# Designing a minibinder against a FAR1 domain-containing protein

The target is a FAR1 domain-containing protein from Pooideae.

Target sequence: GWCAMKGMPQVGMFFESSEEAWLFWRAYGGRVGFDVRKRYNNVSKFDGKVTSCRFVCANEGHRKKGQREFIQKCFRAQTRTDCKARMSLTLDQESENLEITDVVLEHNHLLHLPQTRHLMASQRKISEFQAFEIEAADDSGIRPQAAYELATRQVGGPLNLGYTPRDHRNHLQSKRQRELAFGQAGSIL

Starting binder sequence: MDFLNYLTDKQLEKYIRKMKEGKEYFKKQGDNELTRLMSRRLQYYYENLSDDKKEIFERVMRQ

Backbone model:
Amino acid sequence: GWCAMKGMPQVGMFFESSEEAWLFWRAYGGRVGFDVRKRYNNVSKFDGKVTSCRFVCANEGHRKKGQREFIQKCFRAQTRTDCKARMSLTLDQESENLEITDVVLEHNHLLHLPQTRHLMASQRKISEFQAFEIEAADDSGIRPQAAYELATRQVGGPLNLGYTPRDHRNHLQSKRQRELAFGQAGSIL
Amino acid sequence: MDFLNYLTDKQLEKYIRKMKEGKEYFKKQGDNELTRLMSRRLQYYYENLSDDKKEIFERVMRQ
């Protein structure tokens, strides 16, 4: 159907960076209703390029911790169920972009309903890129509410953004506290 | 898309300048991933600006 084709991970898709691929996977997880996690990435020697990376469902793998941790997880949190859902990418030498080379989209656990998607931890983290955008807008006199609106439009709606208006405001509060400590505008920070 | 055109000219000019400066900073630090993300975001803004706002964008990028 339309949801499966629009914004759905497919082998052969290209991304200019692992951060772009991560944002894509996170947005996909948010739409479908599962928390996401970075599994690994591999980085080249001195050029710093990511040569491969894997993004997974937060329920990937097995939990091999003590019984106390298991009890806590069973009562309140999602547990590791060895879910195989994932998206793996490898650097394509000719294009110098990351290419999706392996995709599994089947889950072995219940997914979040639309009304509980805001509770997913992976959907509220502000990336370094997003933090820069938030701060650039603030420095330009753009109100936080307007900047939040701009950010949501770029990703197709607030459910795809990965942070809330409260997260946005909290980030700016931290920025203002840092600036008060030094009395300087950090244009490069 | 229409939201960018709702910004005042001064807001837009300063925002694009900050994004350009950020791109140059990450390029100097050798962070190619963030540099490419910044480039794509700037291109996205340009493509979605009205003609009068594109003129502001072009002026900032030339400086």
């Amino acid at each position: 159907g339309w949801c499966a084709m629009k914004g759905m991970p497919q082998v052969g898709m290209f991304f200019e960076s692992s951060e772009e691929a991560w944002l894509f996977w996170r947005a996909y997880g948010g739409r479908v209703g599962f928390d996401v996690r970075k599994r690994y990435n591999n980085v080249s020697k001195f050029d710093g390029k990511v040569t491969s990376c894997r993004f997974v469902c937060a329920n990937e793998g097995h939990r091999k911790k003590g019984q106390r941790e298991f009890i806590q997880k069973c009562f309140r949190a999602q547990t590791r169920t060895d879910c195989k859902a994932r998206m793996s990418l490898t650097l394509d030498q000719e294009s110098e972009n990351l290419e999706i080379t392996d995709v599994v989209l089947e889950h072995n656990h219940l997914l979040h309903l639309p009304q509980t998607r805001h509770l997913m931890a992976s959907q509220r983290k502000i990336s370094e890129f997003q933090a820069f955008e938030i701060e650039a807008a603030d420095d330009s006199g753009i109100r936080p509410q307007a900047a939040y609106e701009l950010a949501t439009r770029q990703v197709g709606g607030p459910l795809n953004l990965g942070y809330t208006p409260r997260d946005h405001r909290n980030h700016l509060q931290s920025k203002r506290q840092r600036e008060l400590a030094f009395g300087q505008a950090g244009s490069i920070l | 898309m229409d939201f960018l055109n709702y910004l005042t000219d001064k807001q837009l000019e300063k925002y694009i300048r900050k994004m350009k400066e950020g791109k140059e900073y990450f390029k100097k630090q050798g962070d190619n991933e963030l540099t490419r993300l910044m480039s794509r975001r700037l291109q996205y803004y340009y493509e979605n600006l009205s003609d009068d706002k594109k003129e502001i964008f072009e002026r900032v990028m030339r400086q």

Every structure and binding outcome described here is a computed prediction rather than a measurement.

## The helical face and its edges

The first mutant carries K18E. Lys18, in the binder's second helix, lies against the target's Ala136 and forms a salt bridge with its Asp139. On assessment, the mutant is predicted to underperform the parent sequence, the best design so far. Glu18 still reaches Ala136 but places a negative charge beside Asp139, and a few contacts from the third helix disappear. Trading attraction for repulsion probably accounts for the loss, and Lys18 stays.

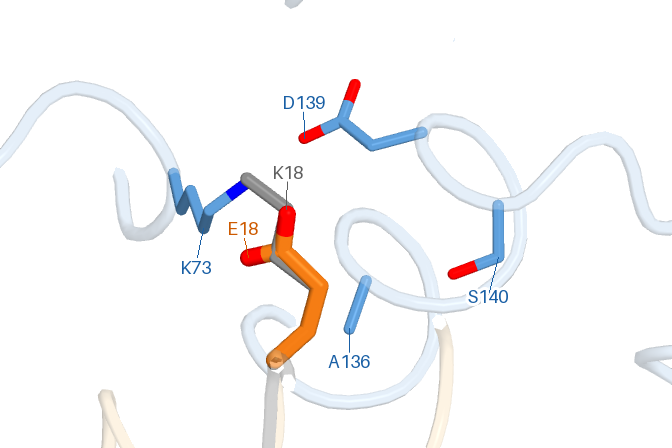
K18E near target Ala136 and Asp139, with the old side chain in gray, the new one in orange and target residues in blue. These views use one predicted model apiece and draw its polar contacts as dashes; the description keeps to bonds found in a majority of the models.

The mutation E33S shortens a glutamate in the third helix that touches the target's Ser17 and hydrogen-bonds to Ser18. Judged against the parent sequence, the mutant's predicted hold on the target is neither firmer nor looser. Ser33 finds no lasting partner, so the lost hydrogen bonds appear to add little, perhaps because water can replace them. The mutation is not kept.

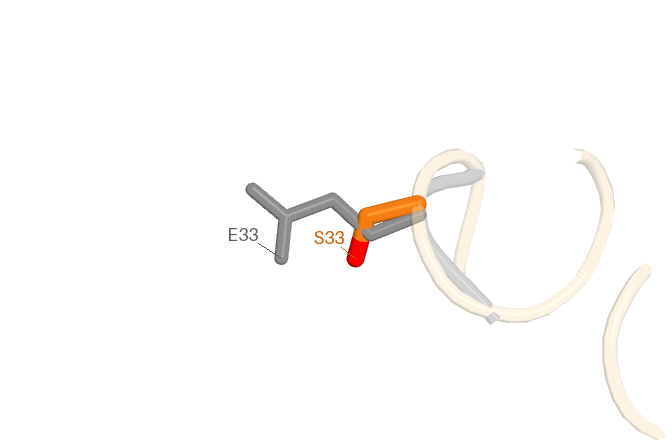
The site of E33S, with no target residue near enough to be drawn.

Farther along that helix, Y44F removes the hydroxyl from a tyrosine resting on the target's Gln154. The model reports essentially unaltered binding. Phe44 only grazes Gln154, and a few contacts change elsewhere. The hydroxyl makes no hydrogen bond to the target in the parent sequence, which may explain why it is dispensable. Tyr44 remains.

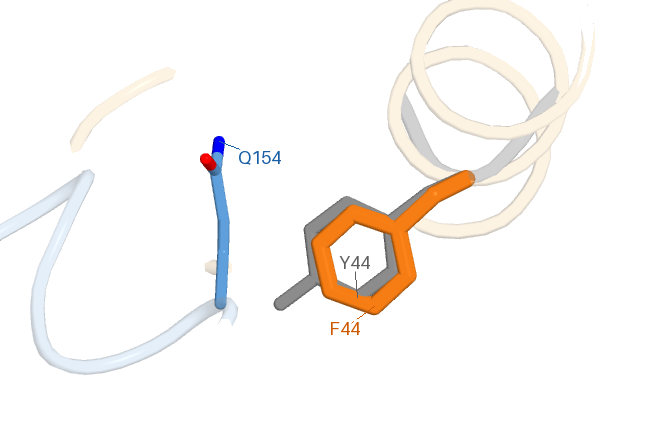
Y44F beside target Gln154.

In the second helix, M19Y replaces a methionine that contacts the target's Phe132. Once it is introduced, the predicted interaction strengthens. Tyr19 lies against target Phe129, Phe132 and Glu133 and hydrogen-bonds to the glutamate, while the binder's Phe26 gains contact with Phe132. Tyrosine seems suited to this mixed surface, offering a ring to the phenylalanines and a hydroxyl to the carboxylate. This mutant becomes the parent sequence.

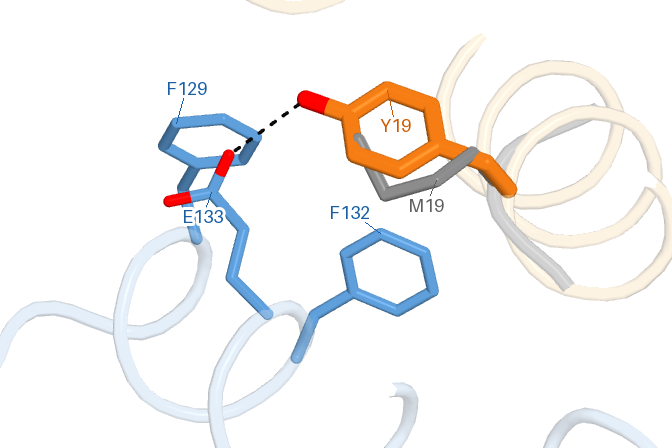
M19Y with target Phe129, Phe132 and Glu133.

Y44F is now tested with Tyr19 in place, again altering the ring that meets the target's Gln154. Its predicted affinity is about the same as that of the parent sequence. Phe44 keeps the contact with Gln154, although the binder shifts and its Phe26 leaves target Glu128 and Phe132. The hydroxyl thus looks unimportant in either background, and the mutation is set aside.

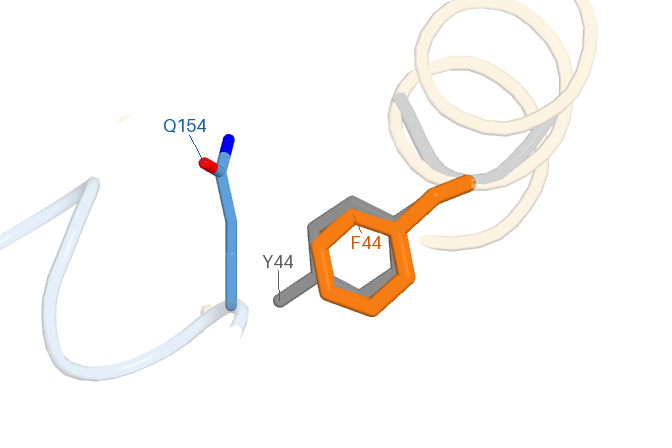
Y44F in the Tyr19 background, next to target Gln154.

## The second helix and its surroundings

E21F puts an aromatic ring in place of a binder glutamate that only brushes the target's Phe70. In the computed assessment, the mutant performs like the parent sequence. Phe21 makes no persistent contact with the target. A nearby hydrophobic residue is evidently not enough to give a new ring somewhere to settle, and Glu21 is retained.

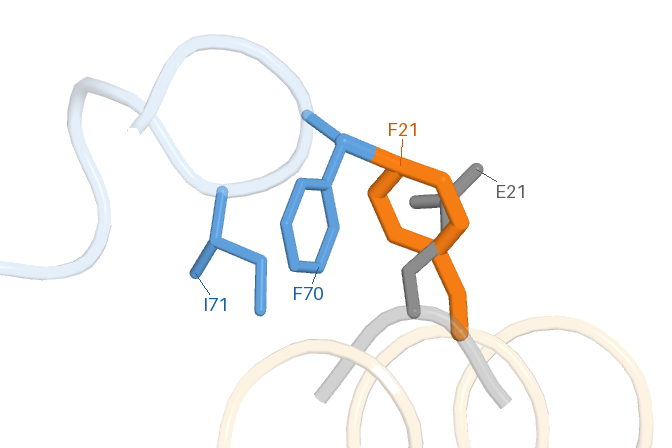
E21F with target Phe70 and Ile71.

Y19R exchanges the binder tyrosine that spans target Phe129, Phe132 and Glu133 for arginine. Compared with the parent sequence, this mutant is predicted to hold the target more loosely. Arg19 forms a salt bridge with Glu133 but engages neither phenylalanine. Both methionine and tyrosine reach Phe132 from this position, so the likely lesson is that an ion pair cannot make up for the missing nonpolar packing. Tyr19 stays.

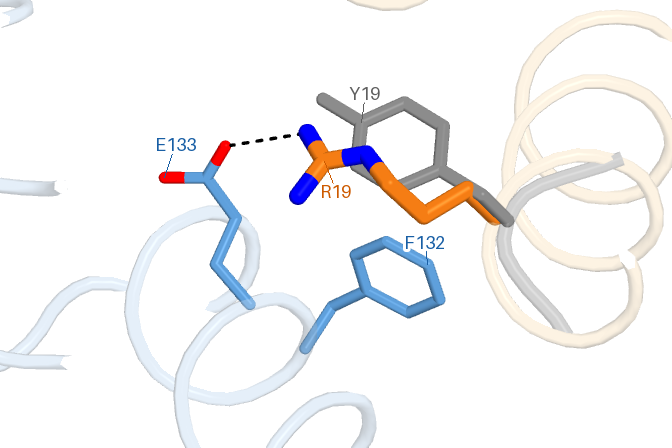
Y19R near target Phe132 and Glu133.

In the neighboring first helix, L4M changes a leucine that contacts the target's Leu150. Modelled binding comes out essentially unchanged. The more flexible Met4 makes only glancing contact with Leu150, suggesting that close packing from this position contributes little. The parent sequence keeps its leucine.

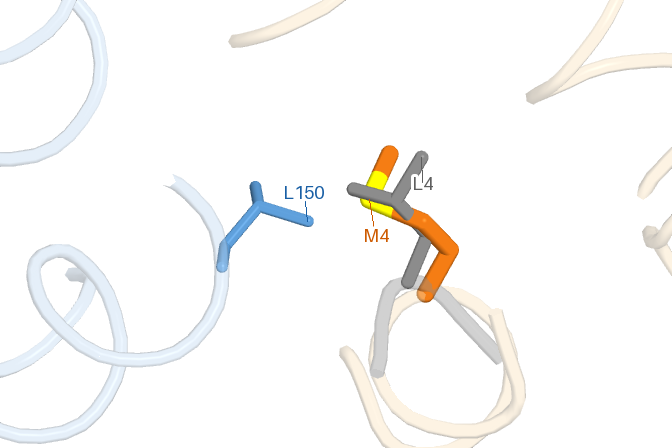
L4M beside target Leu150.

Y15D alters a second-helix tyrosine whose ring lies against the target's Ala136, Ala137 and Ile142, and which has a backbone hydrogen bond with Ser140. With this mutation, the predicted interaction weakens sharply. The model cannot place the mutant on the target with confidence, so no new contacts can be described. The small alanines probably leave room for a large ring, whereas aspartate would fill little of that space and bring a charge to a nonpolar surface. The mutation is discarded.

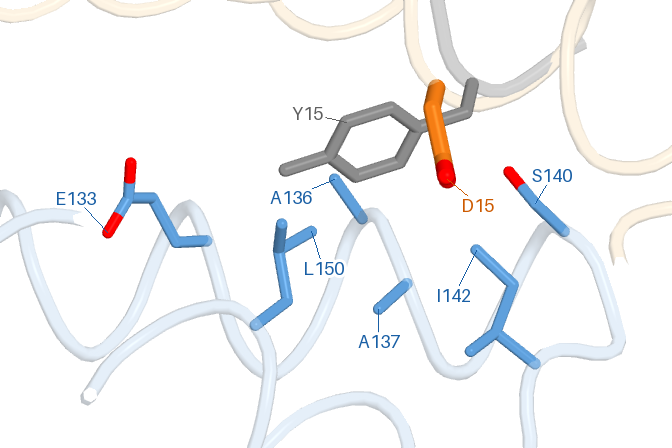
Y15D laid onto the pose of the parent sequence, among target Ala136, Ala137, Ser140 and Ile142.

Later in the same helix, Y25L replaces a tyrosine that touches the target's Ile71. The expected affinity is about level with that of the parent sequence. Leu25 has no stable partner on the target, and the binder's Phe26 loses contact with target Glu128. Neither contact seems to carry much weight, and Tyr25 is left in place.

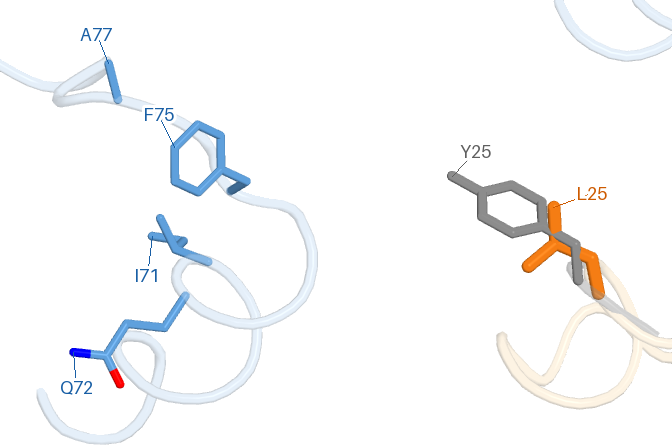
Y25L with target Ile71, Gln72, Phe75 and Ala77.

## The third helix and target Gln154

Y44L removes the binder's aromatic ring from beside the target's Gln154. When assessed, the mutant is predicted to perform much like the parent sequence. Leu44 no longer makes steady contact with the target. Together with the phenylalanine mutants, this suggests that neither the hydroxyl nor the ring is needed here. With no gain, the mutation is not adopted.

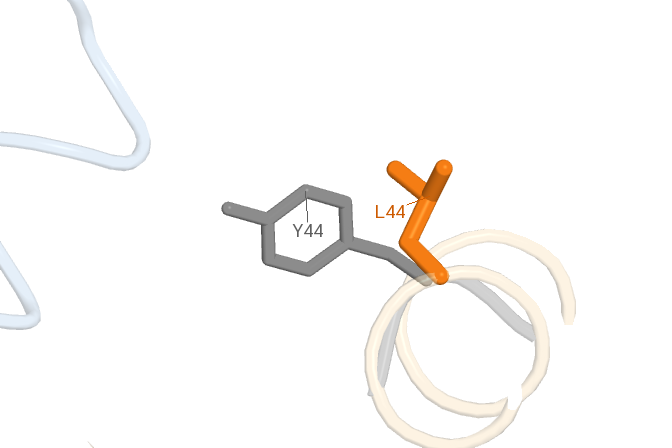
The site of Y44L, where no target residue lies close enough to be shown.

One helical turn away, R41T shortens an arginine that lies along the target's Phe129, forms a salt bridge with Glu133 and hydrogen-bonds to Gln154. The mutant's computed hold on the target is far looser than that of the parent sequence. Thr41 scarcely reaches Gln154, the other interactions of the arginine vanish, and the binder shifts. Arginine probably succeeds by combining a long stem for packing with a charged tip that donates hydrogen bonds, and threonine has neither the reach nor the charge. Arg41 is kept.

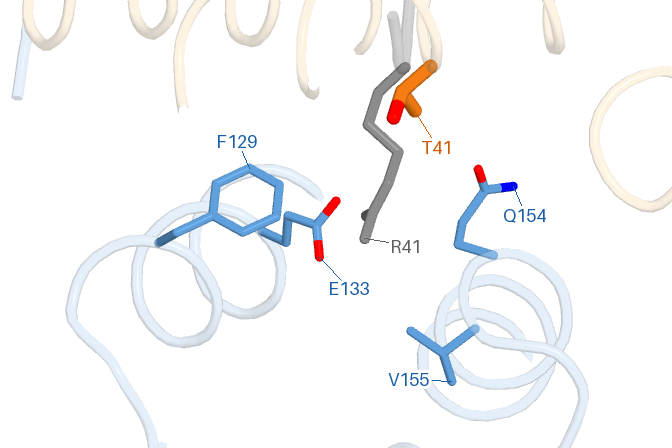
R41T with target Phe129, Glu133, Gln154 and Val155.

## Around target Glu128, Phe129 and Phe132

Q29N trims a methylene group from a glutamine at the end of the binder's second helix, which makes only passing contact with the target's Arg80. The model indicates no appreciable change in binding. Asn29 has no consistent target contact, so one neutral amide with little to do seems to have replaced another. The parent sequence stands.

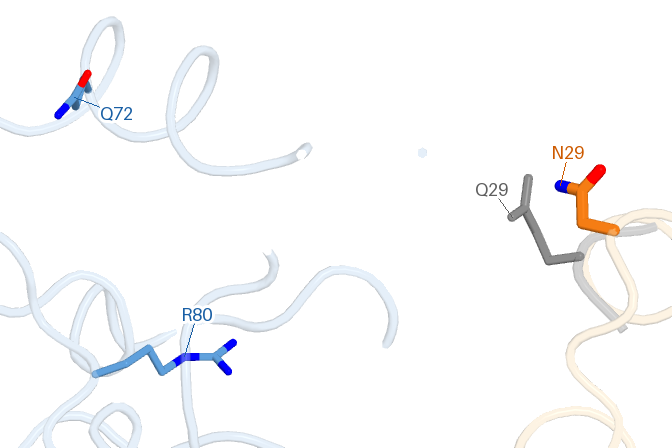
Q29N near target Gln72 and Arg80.

G22Y adds a large side chain in the middle of the second helix, where the binder's glycine lies just within reach of the target's Phe132. Once the tyrosine is present, the predicted interaction becomes much weaker. Tyr22 does contact Phe132, but the binder shifts and its Phe26 loses both Glu128 and Phe132 of the target. Glycine probably allows the helix to approach closely, so the new ring gains its contact at the cost of the surrounding fit. Gly22 remains.

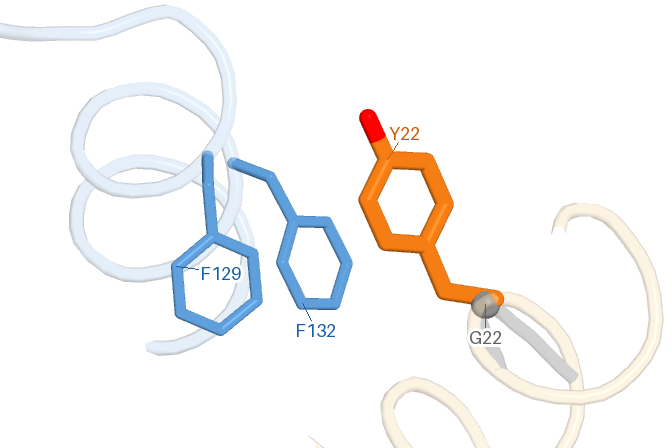
G22Y with target Phe129 and Phe132.

Q29R lengthens the binder glutamine that skims target Arg80 and gives the position a positive charge. Predicted affinity improves. Arg29 forms a salt bridge with the target's Glu128, while the binder's Phe26 loses contact with that glutamate and Leu4 leaves target Leu150. Reach and complementary charge are the likely advantages, since neither glutamine nor asparagine engages Glu128. The mutation joins M19Y in the parent sequence.

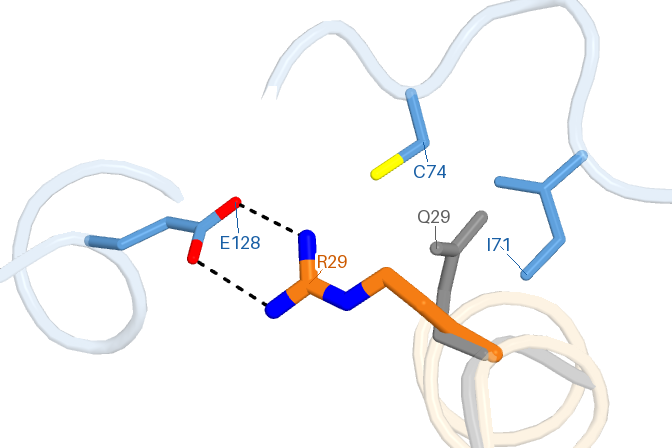
Q29R with target Ile71, Cys74 and Glu128.

In the third helix, M38A cuts back a methionine that, in the starting design, rests on the target's Phe129 and Phe132. On assessment, the mutant is predicted to outperform the parent sequence. Ala38 makes only faint contact with Phe129. Meanwhile the binder's Leu34 gains contact with target Glu128, and its Asp31 comes near that same negative charge. These contacts do not readily explain the gain, although removing bulk may let neighboring side chains settle around the phenylalanines. The mutation is carried forward.

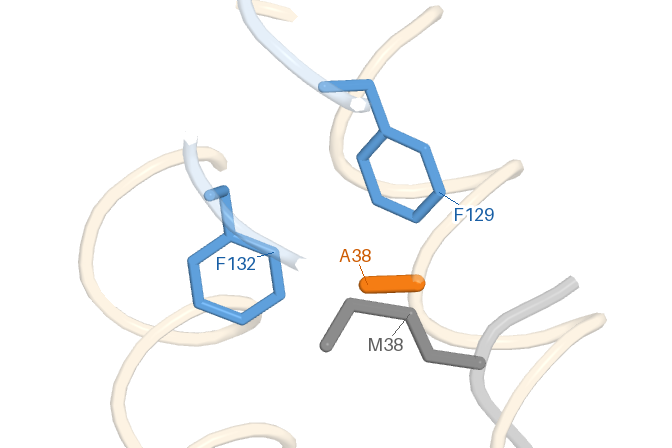
M38A beside target Phe129 and Phe132.

## The binding surface as a whole

The best design combines M19Y, Q29R and M38A. It is predicted to bind far better than the starting design, and its interface is modelled with confidence.

Best binder sequence: MDFLNYLTDKQLEKYIRKYKEGKEYFKKRGDNELTRLASRRLQYYYENLSDDKKEIFERVMRQ

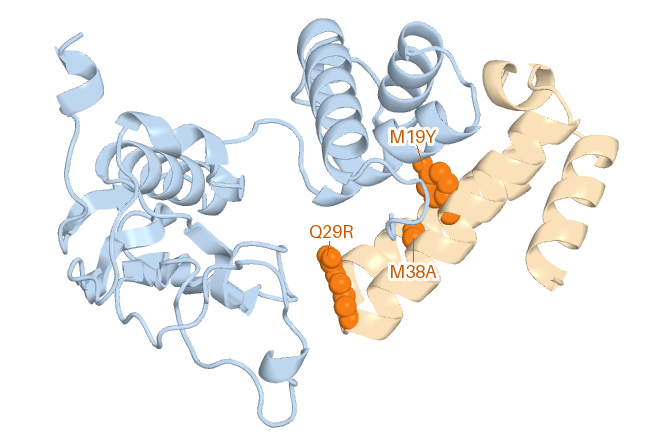
The whole complex, with the target in pale blue, the binder in pale orange and the side chains that differ from the start as orange spheres.

The predictions favor a binder that covers the nonpolar surface of the target helix running from Glu128 to Ser140 and answers its acidic residues. Binder position 15 calls for a large ring such as tyrosine over target Ala136, Ala137 and Ile142. Position 41 favors arginine, which links target Phe129, Glu133 and Gln154. At position 19, tyrosine does best of the residues tried, combining contact with Phe132 and a hydrogen bond to Glu133. Positive side chains suit the flanks, with binder Lys18 facing target Asp139 and binder Arg29 facing target Glu128.

Near the target's phenylalanines, the predictions also favor leaving room, with glycine at binder position 22 and alanine at 38. Positions 4, 21, 25, 33 and 44 tolerate the substitutions tried without benefiting from them. The changes to avoid are an acidic residue at 15 or 18, a short side chain at 41, a bulky ring at 22, and a salt bridge at 19 that comes at the expense of nonpolar packing.